Biochemist: The target is the recombination enhancement function domain protein from Enterobacteriaceae.

Target sequence: MSASTKNHLNVQYLPFPKRSPPTTEERRIANALGALPCIACYMPGVISNEVSLHHIAGRTAPGCHKKQLPLCRWHHQHAAPAEVREKYPWLVPVHADGVVGSKKEFTLLNKSEMELLADAYEMANIMH

Starting minibinder: PLPPLTEAEREAIVAFLAANRDRLTPDTAEQIKAKYGNRMEVVVEPRRSGGYAFIFFENERRQ

A model of the two together, with the target as the first chain:
């Protein structure tokens, strides 16, 4: 059983990784996650309704479409205005925007991305 | 302090926003604020691509 196609993975070198399309199950999961508010805002009690899905492991890794966080723009890719950040210092993007944000700063001020993913999965089940 | 929104109320707001994502306007944000009686502030930010982003913060109530 295990030996029939063992070597094809070792000899199949793709010169450029391709973006893997989501399966039907992955699309269902992504749709459920995308219907959530920003998971990083929700934990401290803020409802931010517009999200995009942040791929924790990038867009080309196997299973990547199951590891997506629903994040508002200010937690995803864009620094919030200074006035907002003074009031909510945890509101920093996971993708640095200039000198504001980074995975490290986001994690320090919020939670790890994998912990937030677990929270998002739990919340999506509650919404069903 | 004034009691926060209940979890059921928060879930209802989330469900409404998800179901009406393509139809949200600034009036929608004001309607939600009014329904929950000053227990939330809202920031409405127009998007460059059109449409609106809503961010609801629970108020610290002095009552």
């Amino acid at each position: 059983m295990s030996a029939s196609t063992k070597n094809h993975l070792n000899v199949q070198y793709l010169p450029f990784p391709k973006r893997s399309p989501p399966t039907t199950e992955e699309r269902r999961i992504a749709n459920a996650l995308g219907a959530l508010p920003c998971i990083a805002c929700y934990m401290p009690g803020v409802i931010s309704n517009e999200v995009s899905l942040h791929h924790i492991a990038g867009r080309t890794a196997p299973g990547c479409h199951k590891k997506q966080l629903p994040l508002c723009r200010w937690h995803h890719q864009h620094a919030a205005p200074a006035e907002v950040r003074e009031k909510y210092p945890w509101l920093v993007p996971v993708h640095a925007d200039g000198v504001v944000g980074s995975k490290k700063e986001f994690t320090l001020l919020n939670k790890s991305e994998m912990e937030l993913l677990a929270d998002a999965y739990e919340m999506a089940n509650i919404m069903h | 302090p004034l009691p926060p929104l209940t979890e059921a109320e928060r879930e209802a707001i989330v469900a409404f926003l998800a179901a009406n994502r393509d139809r949200l306007t600034p009036d929608t944000a004001e309607q939600i604020k009014a329904k929950y009686g000053n227990r939330m502030e809202v920031v409405v930010e127009p998007r460059r691509s059109g449409g609106y982003a809503f961010i609801f913060f629970e108020n610290e109530r002095r009552q």

Structural biologist: Every structure and outcome here comes from comparing computed models, with nothing measured.

Biochemist: What does the binder mutation K33T do?

Structural biologist: K33, in helix 2, has no stable contact with the target. The candidate ranks level with the starting design, which remains our template. Threonine makes no contact either, and although binder E45 loses its salt bridge to target R73, there is no apparent cost.

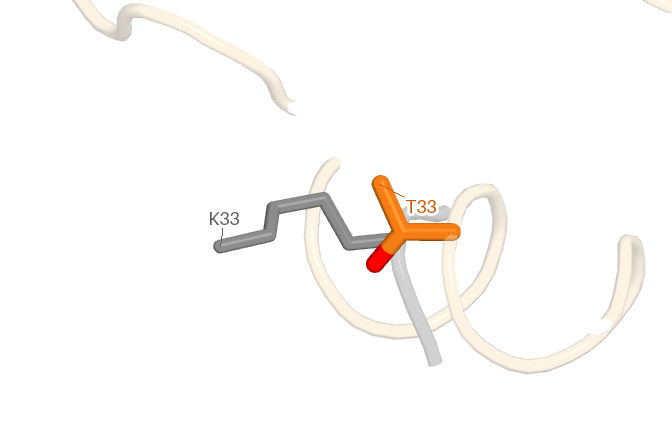
K33T, with the old side chain gray and the new one orange; target residues, blue elsewhere, are too distant to appear. Here and below, any dashes link polar atoms that lie close in one sampled model; the text goes by what most predictions agree on, which may be fewer bonds.

Biochemist: And V14L with L17A?

Structural biologist: In helix 1, V14 rests against target P37 and M123, and L17 against target N49. The pair comes out behind in the prediction, with no reliable placement on the target. Leucine may crowd position 14, or alanine may leave a gap at 17.

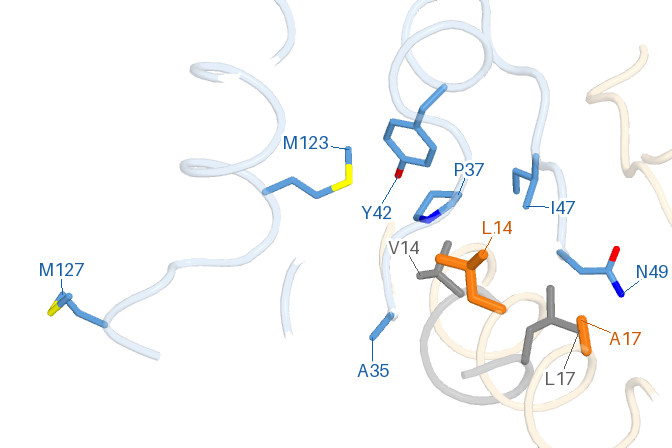
V14L and L17A near target P37, N49 and M123.

Biochemist: What about F54L?

Structural biologist: F54, in strand 2, hydrogen-bonds to target N49 through its backbone. The ranking hardly moves. Leucine only grazes target I47, S48 and N49, so the ring seems dispensable here.

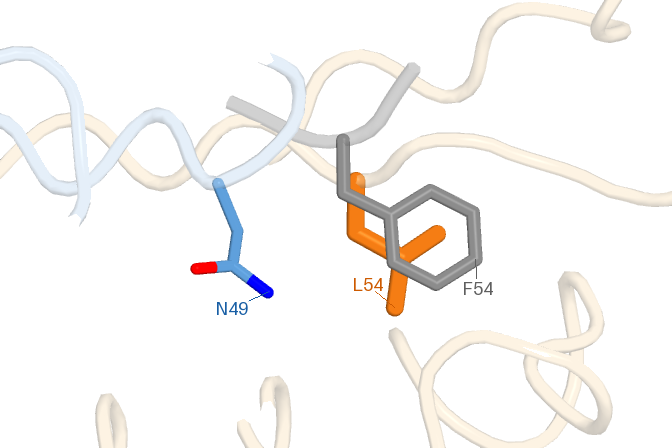
F54L beside target N49.

Biochemist: How do T28E and M40L fare?

Structural biologist: Neither T28 in helix 2 nor M40 in strand 1 steadily touches the target. Predicted affinity decreases, and the binding arrangement becomes uncertain. The contacts don't explain why.

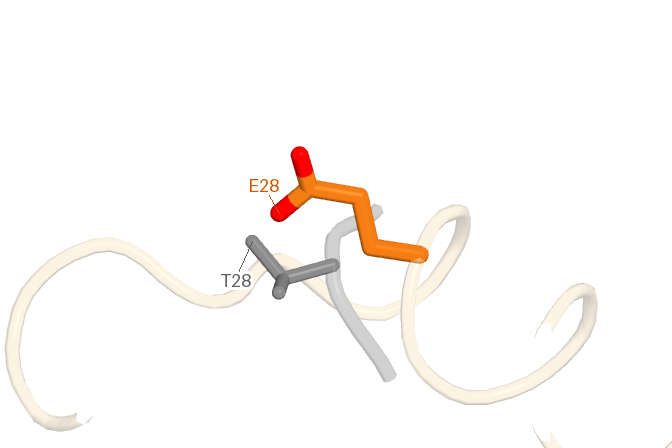
T28E, with no target residue nearby.

Biochemist: And R47H?

Structural biologist: R47, in strand 1, lies against target E50 and forms a salt bridge with it. This candidate roughly ties with the template. Histidine keeps the packing and hydrogen-bonds to E50, which may substitute for the charge pair. Binder E45 loses its bridge to target R73.

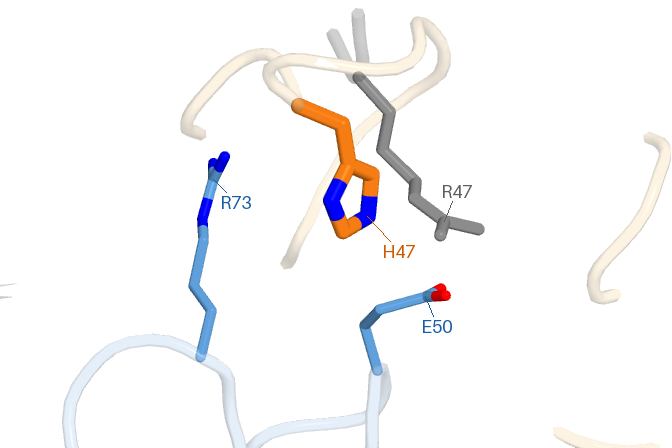
R47H with target E50 and R73.

Biochemist: What happens with Y52V and F57I?

Structural biologist: Both sit in strand 2, where Y52 has no lasting contact and F57 leans on target V46 and Y88. The prediction is essentially unchanged. Valine skims target E50, isoleucine skims target G45 and V46, and binder R10 and I55 lose some contacts. Why these losses cost so little is unclear.

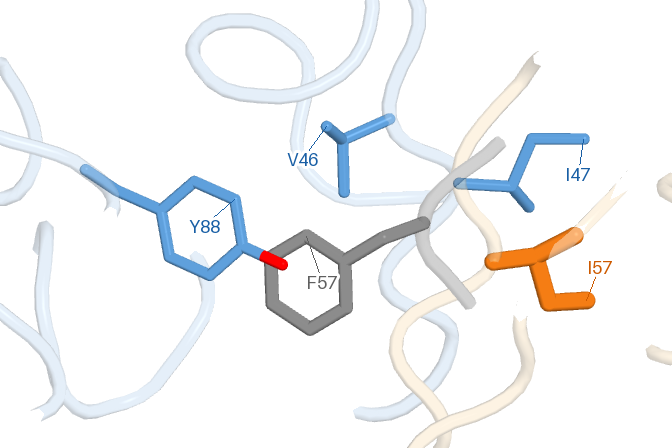
F57I near target V46, I47 and Y88.

Biochemist: What about A53I with I55E?

Structural biologist: On that same strand, A53 touches target E50, while I55 touches target S48 and W74. The combination is disfavored by the calculation, and no dependable complex emerges. Burying a charge beside tryptophan could be costly, as could extra bulk at 53.

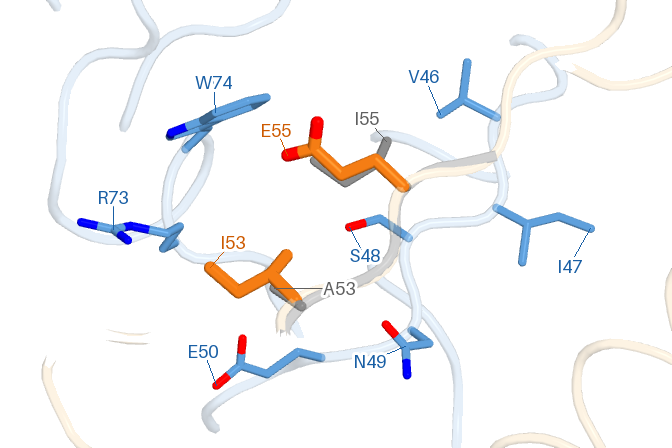
A53I and I55E overlaid on the template's pose, near target S48, E50 and W74.

Biochemist: And E11R?

Structural biologist: E11, in helix 1, only brushes target Y42. The candidate ranks far higher and becomes the template. Arginine hydrogen-bonds to Y42 and lies against target M123; binder E7 adds packing against Y42, while binder R10 lets go of target G45. Longer reach may help, as may removing the acid.

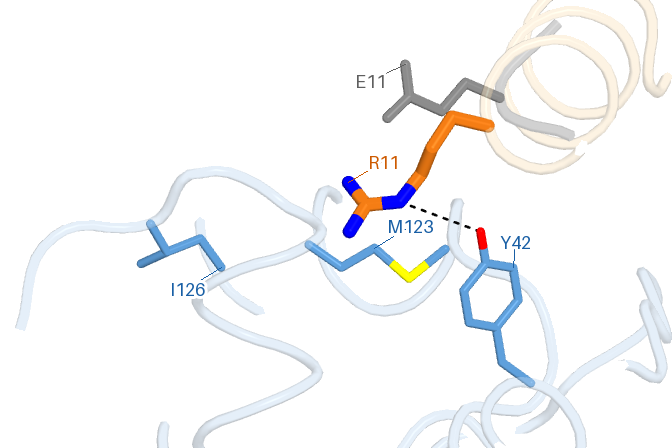
E11R with target Y42, M123 and I126.

Biochemist: How about V43I with I55T?

Structural biologist: V43, in strand 1, has no steady partner, and I55 contacts target S48 and W74. This pair comes out ahead, and both mutations carry forward. I43 now reaches W74, while T55 keeps S48. The larger residue at 43 may take over covering the tryptophan, though neither mutation can be credited alone.

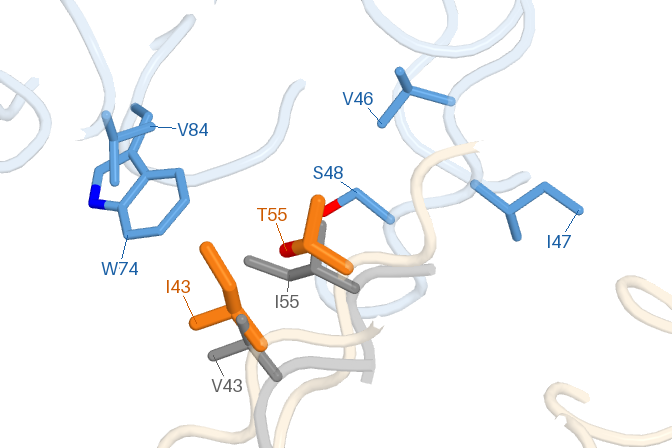
V43I and I55T near target S48 and W74.

Biochemist: What does A53S do?

Structural biologist: A53 sits against target E50. The candidate ranks alongside the template, which stays. Serine preserves that contact, probably because it is also small, and binder E45 gains a salt bridge to target R73.

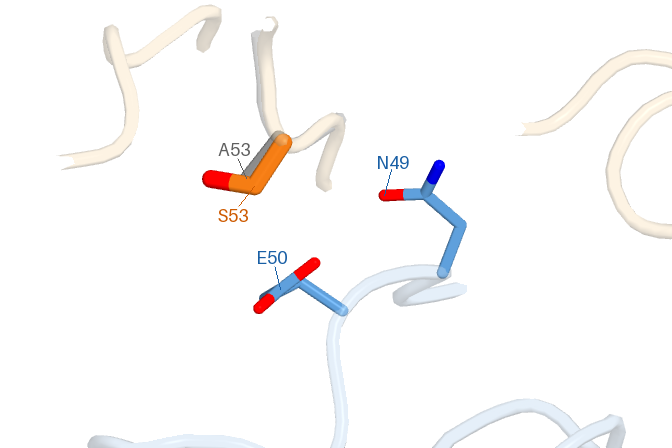
A53S beside target N49 and E50.

Biochemist: And E7K with E58D?

Structural biologist: E7, in helix 1, packs against and hydrogen-bonds to target Y42; E58, in strand 2, grazes target G45. Predicted affinity holds steady. Lysine scarcely reaches Y42, aspartate still grazes G45, and binder R10 regains packing there. The E7 hydrogen bond looks expendable.

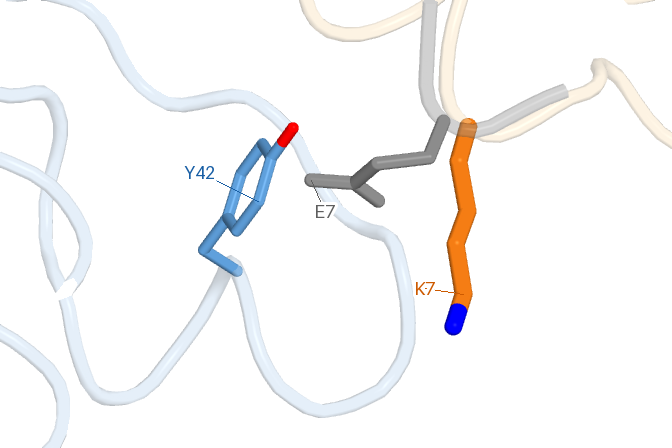
E7K beside target Y42.

Biochemist: What about R11I?

Structural biologist: In this template, R11 rests on target M123 and hydrogen-bonds to its backbone. The calculation has no real preference, so arginine stays. Isoleucine meets target I126, and binder V14 picks up target M127. Since an uncharged residue serves equally well, the earlier gain probably reflects losing glutamate or adding packing more than gaining positive charge.

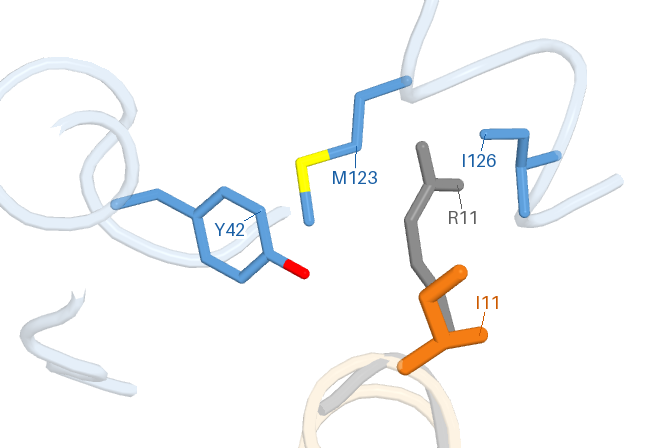
R11I with target Y42, M123 and I126.

Biochemist: How do M40L and E58R fare?

Structural biologist: M40 has no regular target contact, and E58 just brushes target G45. The candidate scores above the template and replaces it. L40 remains out of contact, R58 lightly touches target Y88, and binder R10 gains packing against G45. Such small shifts don't clearly explain the gain or show which mutation supplies it.

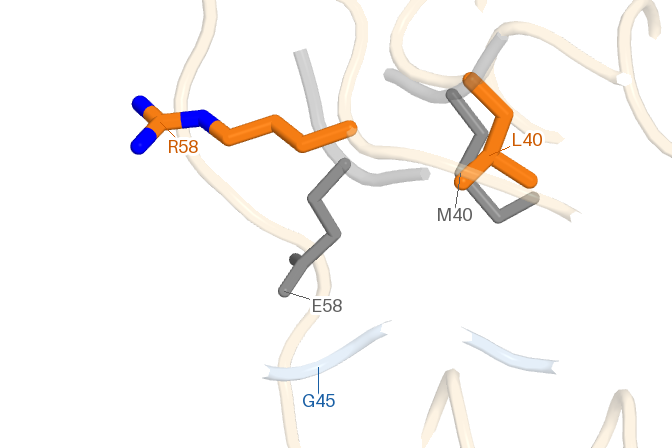
M40L and E58R, with target G45.

Biochemist: And R10W with Y52N?

Structural biologist: R10, in helix 1, lies across target Y42, G45 and I47, while Y52 skims target N49 and E50. Predicted affinity decreases sharply, and the binder cannot be placed with confidence. A rigid indole may not fit where flexible arginine does. Position 52 tolerates valine, but asparagine could still contribute.

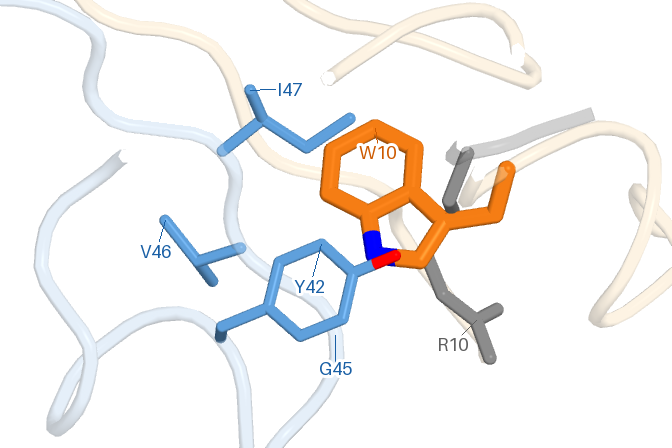
R10W overlaid on the template's pose, near target Y42, G45 and I47.

Biochemist: What about E45L with Y52A?

Structural biologist: E45, in strand 1, now rests on target W74; Y52 has only its glancing contacts. The result is about even, so neither is kept. Leucine packs against target R73 and W74, and alanine brushes target N49. Binder P46, R48 and T55 gain hydrogen bonds to target R73, E50 and S48, respectively, so extra contacts need not raise the ranking.

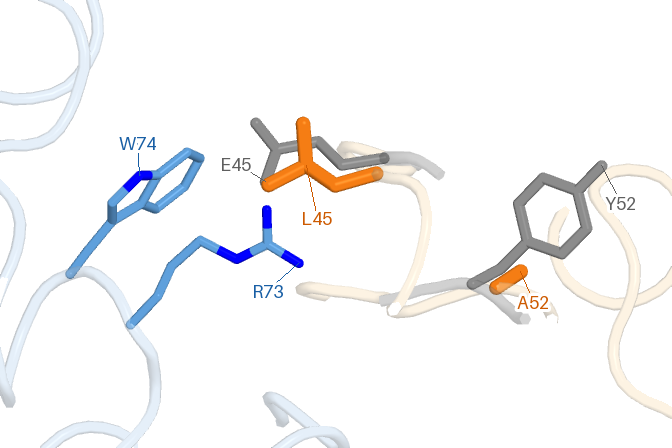
E45L and Y52A, with target R73 and W74.

Biochemist: What happens with F54Y and F57V?

Structural biologist: F54 holds target N49 through backbone hydrogen bonds and packing, and F57 nestles against target V46, Y88 and L91. The candidate falls far behind in the prediction. Tyrosine preserves the N49 contacts, but valine reaches only V46, and binder I43 and E45 leave target W74. New polar contacts from helix 1 don't compensate. Lost hydrophobic coverage at 57 is the likelier cause, though it isn't isolated.

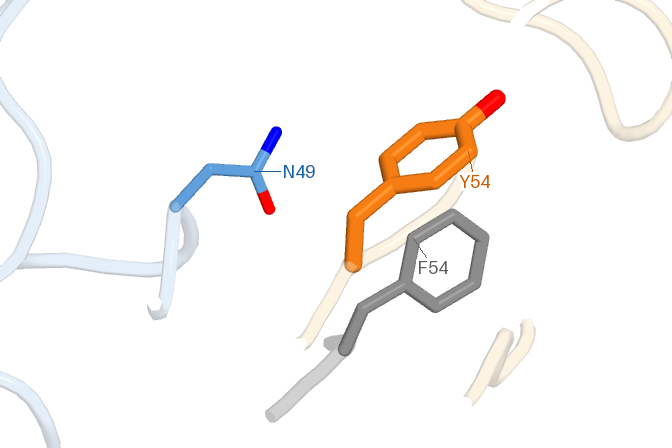
F54Y beside target N49.

Biochemist: And T55Y with F56Y?

Structural biologist: T55 touches target W74 here, while its neighbor F56 packs against target I47 and pairs with its backbone. This candidate ranks much lower. Y56 keeps those contacts, and Y55 spreads over target S48, C72 and W74. Binder I43 loses W74 and binder F57 loses target L91, suggesting that bulk at 55 displaces nearby packing, although the hydroxyl at 56 may also matter.

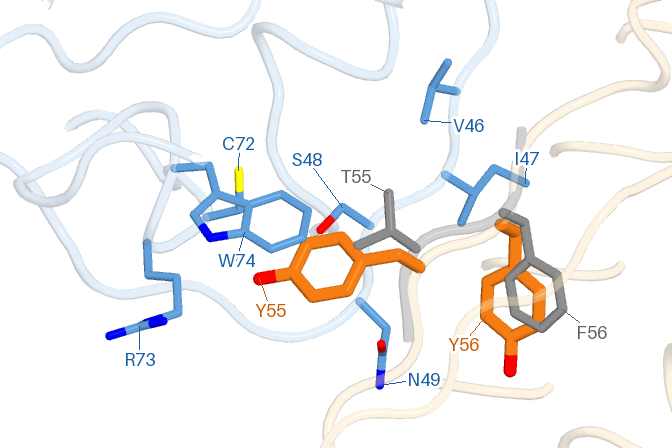
T55Y and F56Y near target I47, S48, C72 and W74.

Biochemist: What does F57H do?

Structural biologist: F57 covers target V46, Y88 and L91. The candidate scores below the template. Histidine makes only faint contact with target V46, K87 and Y88, and among other shifts, binder I43 loses target W74. With isoleucine tolerated in an earlier pair, this patch seems to want nonpolar bulk more than a ring as such.

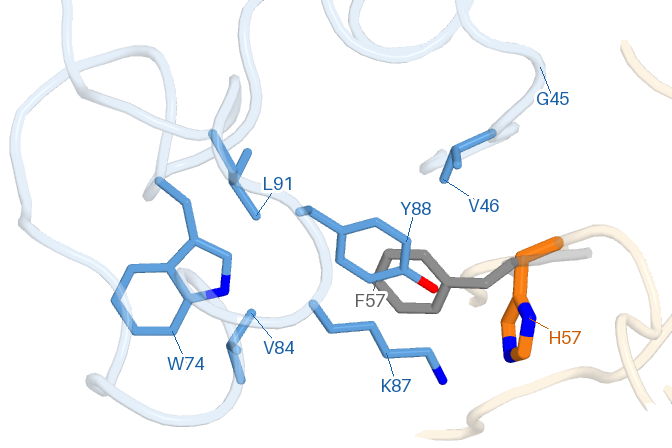
F57H among target V46, K87, Y88 and L91.

Biochemist: Which design ranks highest overall?

Structural biologist: The one carrying E11R, M40L, V43I, I55T and E58R. It ranks far above the start, with a confidently predicted interface.

Its sequence: PLPPLTEAERRAIVAFLAANRDRLTPDTAEQIKAKYGNRLEVIVEPRRSGGYAFTFFRNERRQ

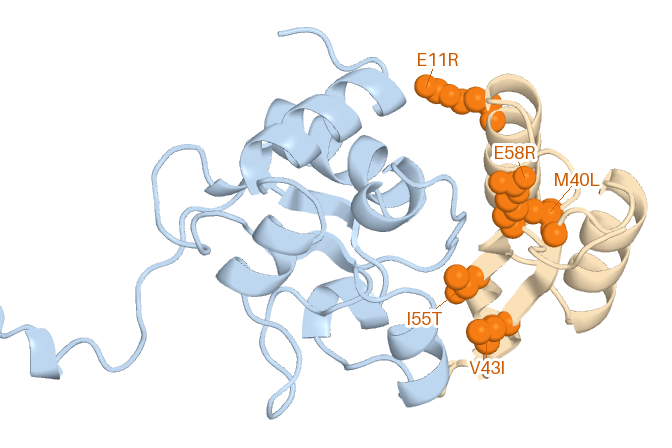
The final complex, with the target pale blue, the binder pale orange and side chains changed from the start as orange spheres.

Biochemist: So what does this target want from a binder?

Structural biologist: The predictions favor a strand whose backbone, at binder positions 54 and 56, pairs with target N49 and I47. Around it, they favor a sizable hydrophobe at 57 for target V46, Y88 and L91, and isoleucine at 43 with threonine at 55 for target W74. Target E50 is suited by a small residue at binder position 53 and a hydrogen-bond donor at 47.

On binder helix 1, they favor keeping R10, I13, V14 and L17 against the target surface around P37, Y42, I47 and N49, with arginine or isoleucine at 11 near target M123 and I126. They disfavor glutamate at 11 and histidine at 57. Judging only from paired mutations, they also argue against tryptophan at 10, glutamate or tyrosine at 55, valine at 57, and V14L combined with L17A.